Biochemist: This site on IscA, an iron-binding protein from Gammaproteobacteria, mixes strand edges that need hydrogen bonds with nonpolar side chains and scattered charges. How does a minibinder satisfy all of them?

The target is: MAITLTDTAAQRIRDFLDKRGKGIGLRLGVKPSGCSGMAYVMEFADELQDEDQVFEDKGVKLIIDPKSLLYLDGTELDYAKEGLNEGFKFNNPNEKDRCGCGESFTV

The starting binder is: GHHEYKYQLVILRDNDDDYVEVFVNATSDENGKYVFTFYFEKDTSDEEIEKEAKEYMREYIKKLQ

Modelled complex:
């Protein structure tokens, strides 16, 4: 239905907004990257645009254009911690249905 | 052993910042999970970021295997 945040992602975004000292929320977009890959774009937003769709979860406004929403619907935005590494991660069910996987390589 | 890695690129932009923060999440079907963070100048295009970050990530993972 919509986009959701894990507790860790929401806290991290709120921390960013607090440090920034302004902004209405987080803009999310998605762009194709190669045959089977996707690039996710996050941008802190100071204003809404006419076409924007706005969702709110855990005190964070998520701002998405209709084109990106088709691909992002059902996504959970997480801030993943793997040992010493941390970062934002999109758990997007639509991503795995495209070509069977995202971009890959072997070693 | 032969392992296939899938990855996801996340570009975080902020108009008030001089740099763009980029996360690369690479995973395998077993338990190889990597998160990389890169910084690019604000005016770097999304296309250039994708190219550079993917290249560095691929080389780094090859070296670790």
């Amino acid at each position: 239905m919509a986009i959701t945040l894990t507790d860790t992602a929401a806290q991290r975004i709120r921390d960013f907004l607090d440090k920034r000292g302004k902004g209405i929320g987080l803009r999310l977009g998605v762009k194709p990257s190669g045959c089977s890959g996707m690039a996710y774009v996050m941008e802190f937003a100071d204003e809404l645009q006419d076409e924007d769709q706005v969702f709110e979860d855990k005190g964070v406004k998520l701002i998405i254009d209709p084109k990106s929403l088709l691909y992002l619907d059902g996504t959970e935005l997480d801030y993943a911690k793997e040992g010493l590494n941390e970062g934002f991660k999109f758990n997007n069910p639509n991503e795995k249905d495209r070509c069977g996987c995202g971009e890959s390589f072997t070693v | 052993g032969h392992h296939e890695y899938k990855y996801q690129l996340v570009i975080l932009r902020d108009n008030d910042d001089d740099y763009v923060e980029v996360f690369v999440n690479a995973t395998s079907d077993e338990n190889g999970k990597y998160v990389f963070t890169f910084y690019f100048e604000k005016d770097t295009s999304d296309e250039e970021i994708e190219k550079e970050a993917k290249e560095y990530m691929r080389e780094y993972i090859k070296k670790l295997q």

Structural biologist: Every structure and binding effect here is computed, and none is measured. The binder's first strand pairs with the target backbone from Glu103 to Val107 and from Tyr40 to Phe44. Its other strands meet the region from target Glu82 to Lys89, while its helix lies over target Ser33 and Phe105.

Biochemist: What do His3→Arg, Glu4→Asn and Arg58→Asn in the binder do?

Structural biologist: They are predicted to be tolerated, with no gain. Position 3 loses its backbone hydrogen bond to target Val107, position 4 its hydrogen bond to Ser104, and position 58 its salt bridge to Glu103. The contacts don't explain why this costs so little.

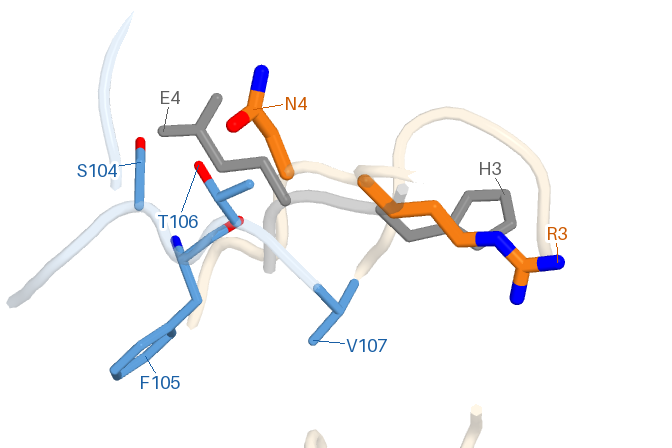
Glu4→Asn and His3→Arg near target Ser104 to Val107, with old side chains gray, new ones orange and target residues blue. The close-ups each come from a single predicted structure, whose polar contacts are dashed; some don't hold up in repeat predictions, and the text doesn't count them.

Biochemist: And Asn25→Met with Glu50→Ser?

Structural biologist: Predicted affinity is about the same. Met25 still touches target Lys89 but gives up a hydrogen bond to the Phe88 backbone, while Ser50 forms one with target Ser33. The effects may offset each other.

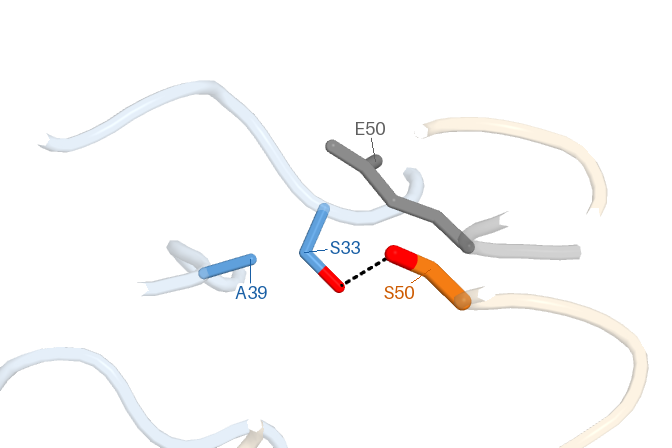
Glu50→Ser beside target Ser33 and Ala39.

Biochemist: What about Glu21→Ser and Phe23→Tyr, on the second strand?

Structural biologist: The pair is predicted to be harmless. Glu21 only grazes target Phe16, so there is probably little to lose. Tyr23 keeps the ring against target Gly87 and Phe88 and also reaches Glu86, without evident benefit.

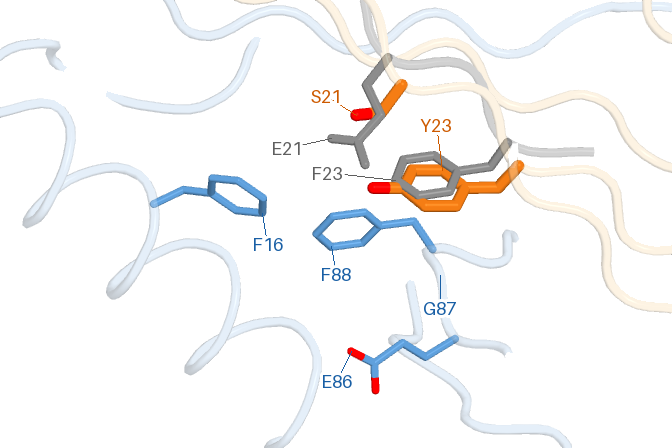
Phe23→Tyr and Glu21→Ser with target Phe16 and Glu86 to Phe88.

Biochemist: Glu4→His with Lys54→Arg?

Structural biologist: Predicted affinity hardly moves. His4 lets go of target Ser104, and Arg54, on the helix, keeps the hydrogen bond to target Ser33 but not the Glu103 salt bridge. Backbone pairing with the target's tail, Glu103 to Val107, also disappears with no apparent penalty.

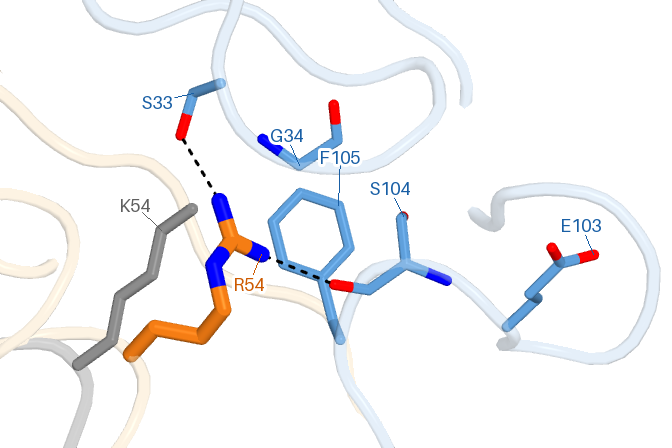
Lys54→Arg near target Ser33 and Glu103.

Biochemist: Suppose Glu4→His comes with Asp16→Tyr and Phe23→Tyr.

Structural biologist: That variant is predicted to be neutral. In the binder's loop, Tyr16 replaces a salt bridge to target Lys22 with a hydrogen bond and lies against Arg20 and Lys22. His4 bonds to target Ser104 and Tyr23 keeps the old ring contacts, but the tail pairing is lost again.

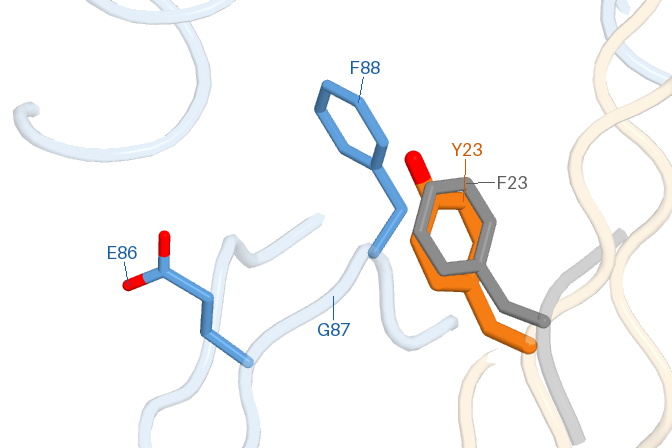
Phe23→Tyr beside target Glu86, Gly87 and Phe88.

Biochemist: How about Glu21→Lys with Lys54→Arg?

Structural biologist: They are predicted to be tolerated. Despite its reversed charge, position 21 still just brushes target Phe16. Arg54 now keeps the Glu103 salt bridge and loses target Ser33, while binder Glu4 leaves Ser104.

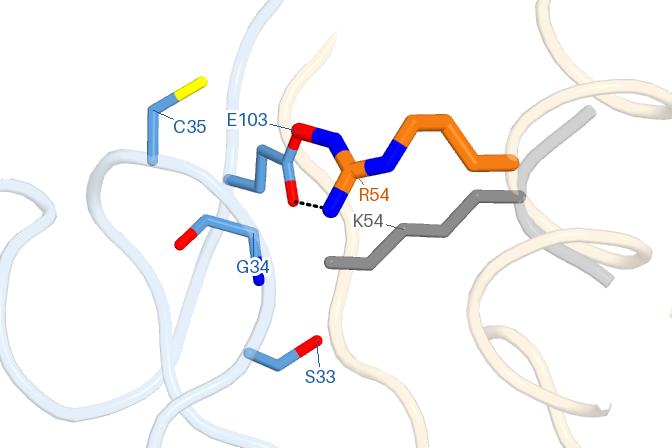
Lys54→Arg with target Ser33, Gly34, Cys35 and Glu103.

Biochemist: And Lys6→Arg with Lys54→Arg?

Structural biologist: Predicted affinity stays level. Both changes conserve charge, which may be why: position 6 remains at the fringe of target Glu103 and Ser104, and Arg54 retains the salt bridge to Glu103.

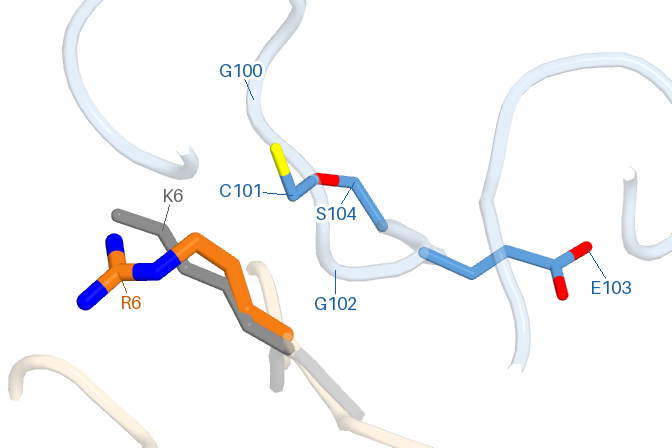
Lys6→Arg near target Gly100 to Ser104.

Biochemist: What happens with Tyr7→Lys and Lys54→Leu?

Structural biologist: Together they are predicted to be harmless. Leu54 makes no lasting contact, but Lys7 takes over the salt bridge to target Glu103, while preserving its backbone pairing and contact with Phe105. One lysine may stand in for the other.

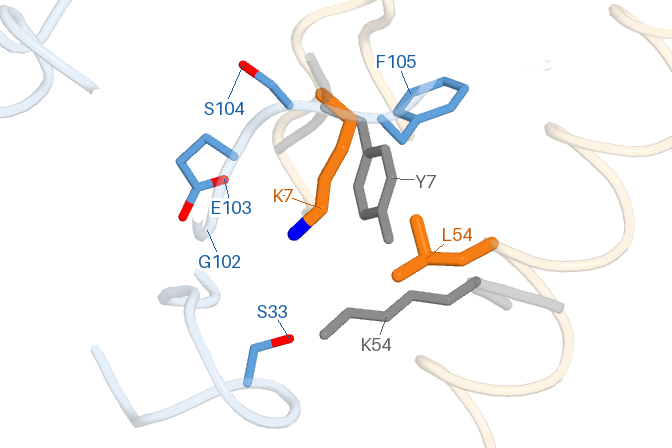
Tyr7→Lys and Lys54→Leu near target Ser33, Glu103 and Phe105.

Biochemist: Glu21→Thr with Phe23→Tyr?

Structural biologist: Predicted affinity is essentially unchanged. Thr21 has no stable hold on the target, and Tyr23 rests on target Gly87 and Phe88 as phenylalanine does, so its hydroxyl seems dispensable. The starting sequence remains the best design so far.

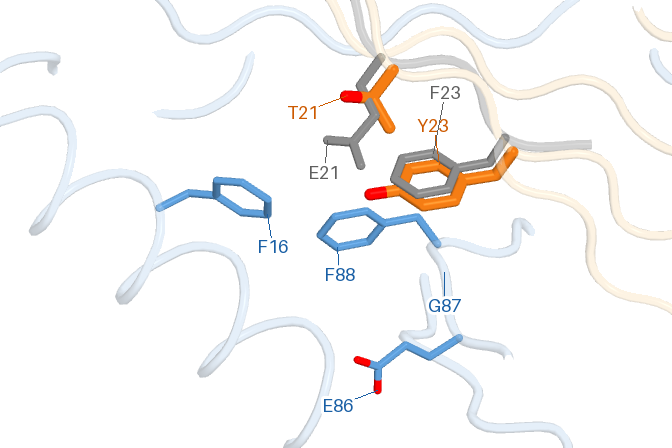
Phe23→Tyr and Glu21→Thr with target Phe16, Gly87 and Phe88.

Biochemist: What about Leu12→Lys, Lys54→His and Ile61→Val?

Structural biologist: This variant is predicted to be severely damaging, and it yields no reliable bound arrangement. Leu12 normally sits among target Phe16, Met42 and Phe44, where burying a charge would probably be costly. But shortening Ile61 could loosen contact with target Phe105 and Val107, and His54 may miss Ser33 and Glu103, so no single change takes the blame.

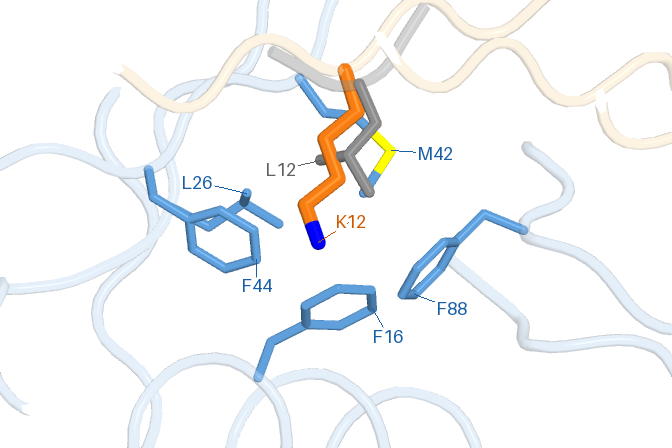
Leu12→Lys laid onto the earlier design's pose, among target Phe16, Met42, Phe44 and Phe88.

Biochemist: And Asp16→Tyr with Asp46→Phe?

Structural biologist: Predicted affinity increases, making this the best design so far. Tyr16 again lies along target Arg20 and Lys22. On the helix, Phe46 trades a salt bridge to target Lys31 for packing against Lys31, Ser33 and Ala39. Both rings plausibly cover nonpolar surface that aspartate cannot. Tyr16 also appears in a neutral variant, which hints at Phe46 without isolating it.

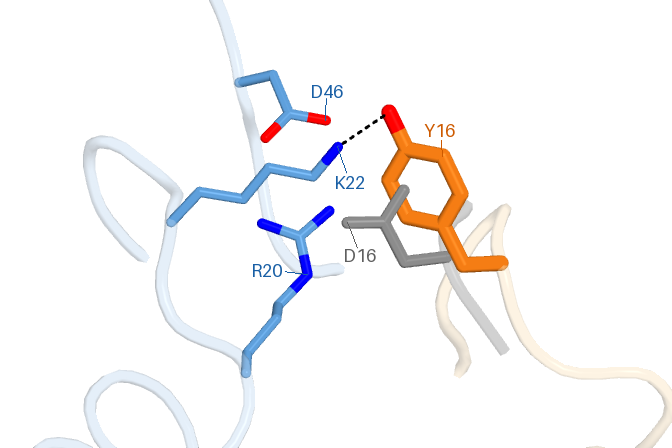
Asp16→Tyr near target Arg20, Lys22 and Asp46.

Biochemist: Building on those changes, what do Val35→Ile and Arg58→Ile do?

Structural biologist: They are predicted to be advantageous, and both carry forward. On the third strand, the larger Ile35 keeps target Glu82, Asn85 and Glu86 and extends to Ala80 and Lys81. Position 58 gives up target Val107 and a hydrogen bond to the Thr106 backbone, settling on Phe105. Better nonpolar packing at either site could account for the gain.

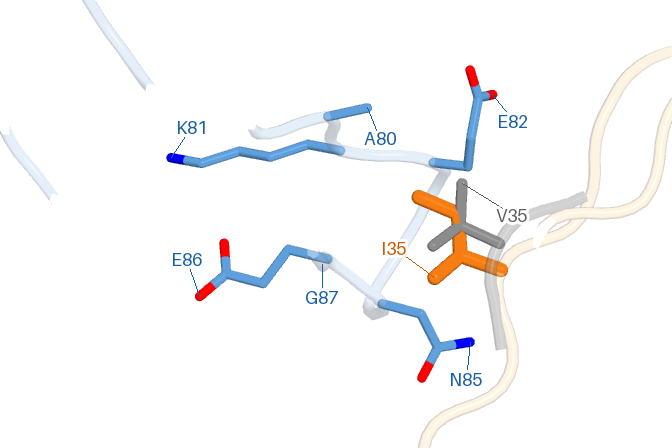
Val35→Ile against target Ala80, Lys81, Glu82, Asn85 and Glu86.

Biochemist: Asn15→Lys with Phe23→Tyr?

Structural biologist: The pair is predicted to be harmless but no better, so neither is kept. Asn15 skims target Glu43, whereas Lys15 forms a salt bridge with target Asp46, perhaps worth little in competition with water. Tyr23 holds target Gly87 and Phe88 but loses Glu86.

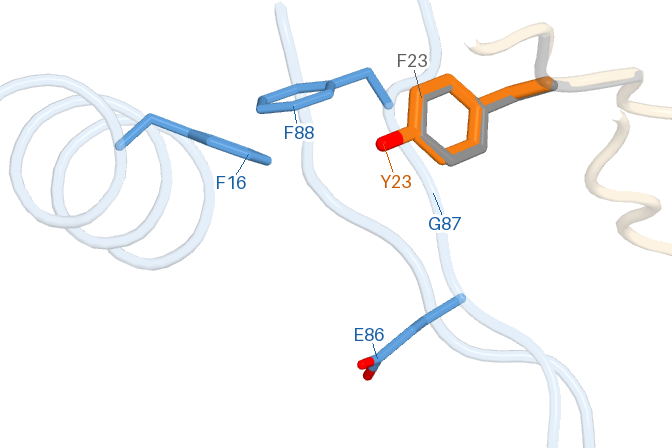
Phe23→Tyr near target Phe16 and Glu86 to Phe88.

Biochemist: How do Ile11→Phe and Ile58→Phe fare?

Structural biologist: Predicted affinity decreases. Phe11 keeps its backbone pairing and adds contact with target Ala39 and Val41, and Phe58 stays on Phe105. However, binder positions 3 to 5 lose hydrogen bonds to the target's tail. The bulkier rings may fit less well.

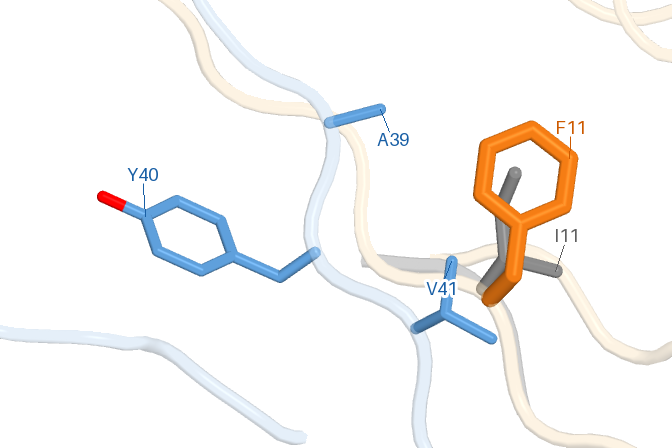
Ile11→Phe beside target Ala39, Tyr40 and Val41.

Biochemist: And Tyr5→Glu with Ile58→Phe?

Structural biologist: That is predicted to be harmful, so Tyr5 and Ile58 stay. Glu5 still touches target Phe105, as does Phe58, but loses Val107 and puts a charge beside nonpolar groups. The tail pairing goes too, though neutral variants also lose it. Phe58 is a suspect common to this variant and the previous one, but it is not isolated.

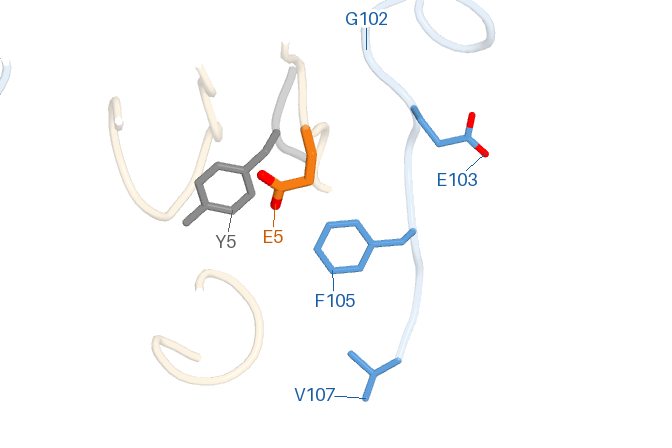
Tyr5→Glu near target Glu103, Phe105 and Val107.

Biochemist: What about Glu4→His, Asn15→Lys and Glu50→Ile?

Structural biologist: The combination is predicted to be helpful, and all three are kept. Glu50 sits near the likewise negative target Glu103, whereas Ile50 nestles against target Ser33 and Ala39. Lys15 bridges to target Asp46, and His4 loses the hydrogen bond to target Ser104. Since those two also occur in neutral variants, relieved repulsion and added packing at position 50 are the likeliest cause, though that remains an inference.

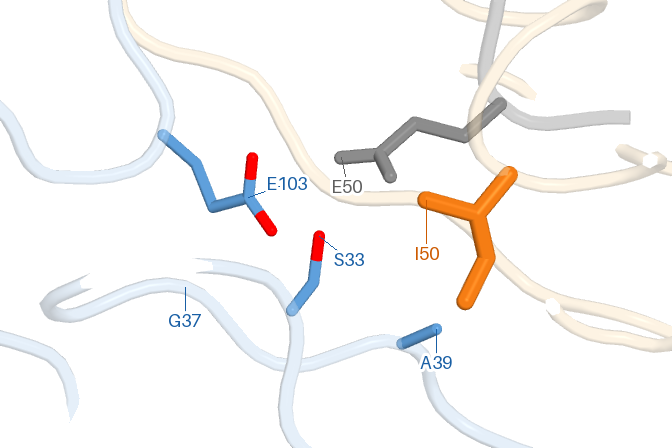
Glu50→Ile with target Ser33, Ala39 and Glu103.

Biochemist: Which design comes out best overall?

Structural biologist: That one, with predicted binding far better than the start. It carries Glu4→His, Asn15→Lys, Asp16→Tyr, Val35→Ile, Asp46→Phe, Glu50→Ile and Arg58→Ile.

Its sequence is: GHHHYKYQLVILRDKYDDYVEVFVNATSDENGKYIFTFYFEKDTSFEEIIKEAKEYMIEYIKKLQ

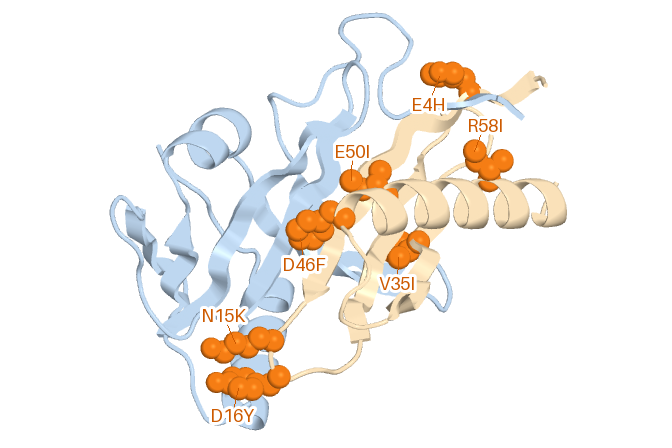
The final complex, with the target pale blue, the binder pale orange and side chains that differ from the start as orange spheres.

Biochemist: So what does this target want from a binder?

Structural biologist: The predictions favor a long strand, binder positions 3 to 13, paired with the target backbone and flanked by nonpolar side chains. Val10 and Leu12 cover the patch around target Met42, an aromatic ring at 23 rests on target Gly87 and Phe88, and Tyr5, Tyr7, Met57, Ile58 and Ile61 surround target Phe105.

The predicted gains come with aromatic residues at 16 and 46 and isoleucines at 35, 50 and 58, mostly replacing charges, although always in combinations. Binder positions 4, 21 and 54 accept varied side chains, and individual salt bridges appear to matter little. With the same caution about combined changes, the predictions favor avoiding a charge at 5 or 12, an acid at 50 near target Glu103, and phenylalanine at 11 or 58.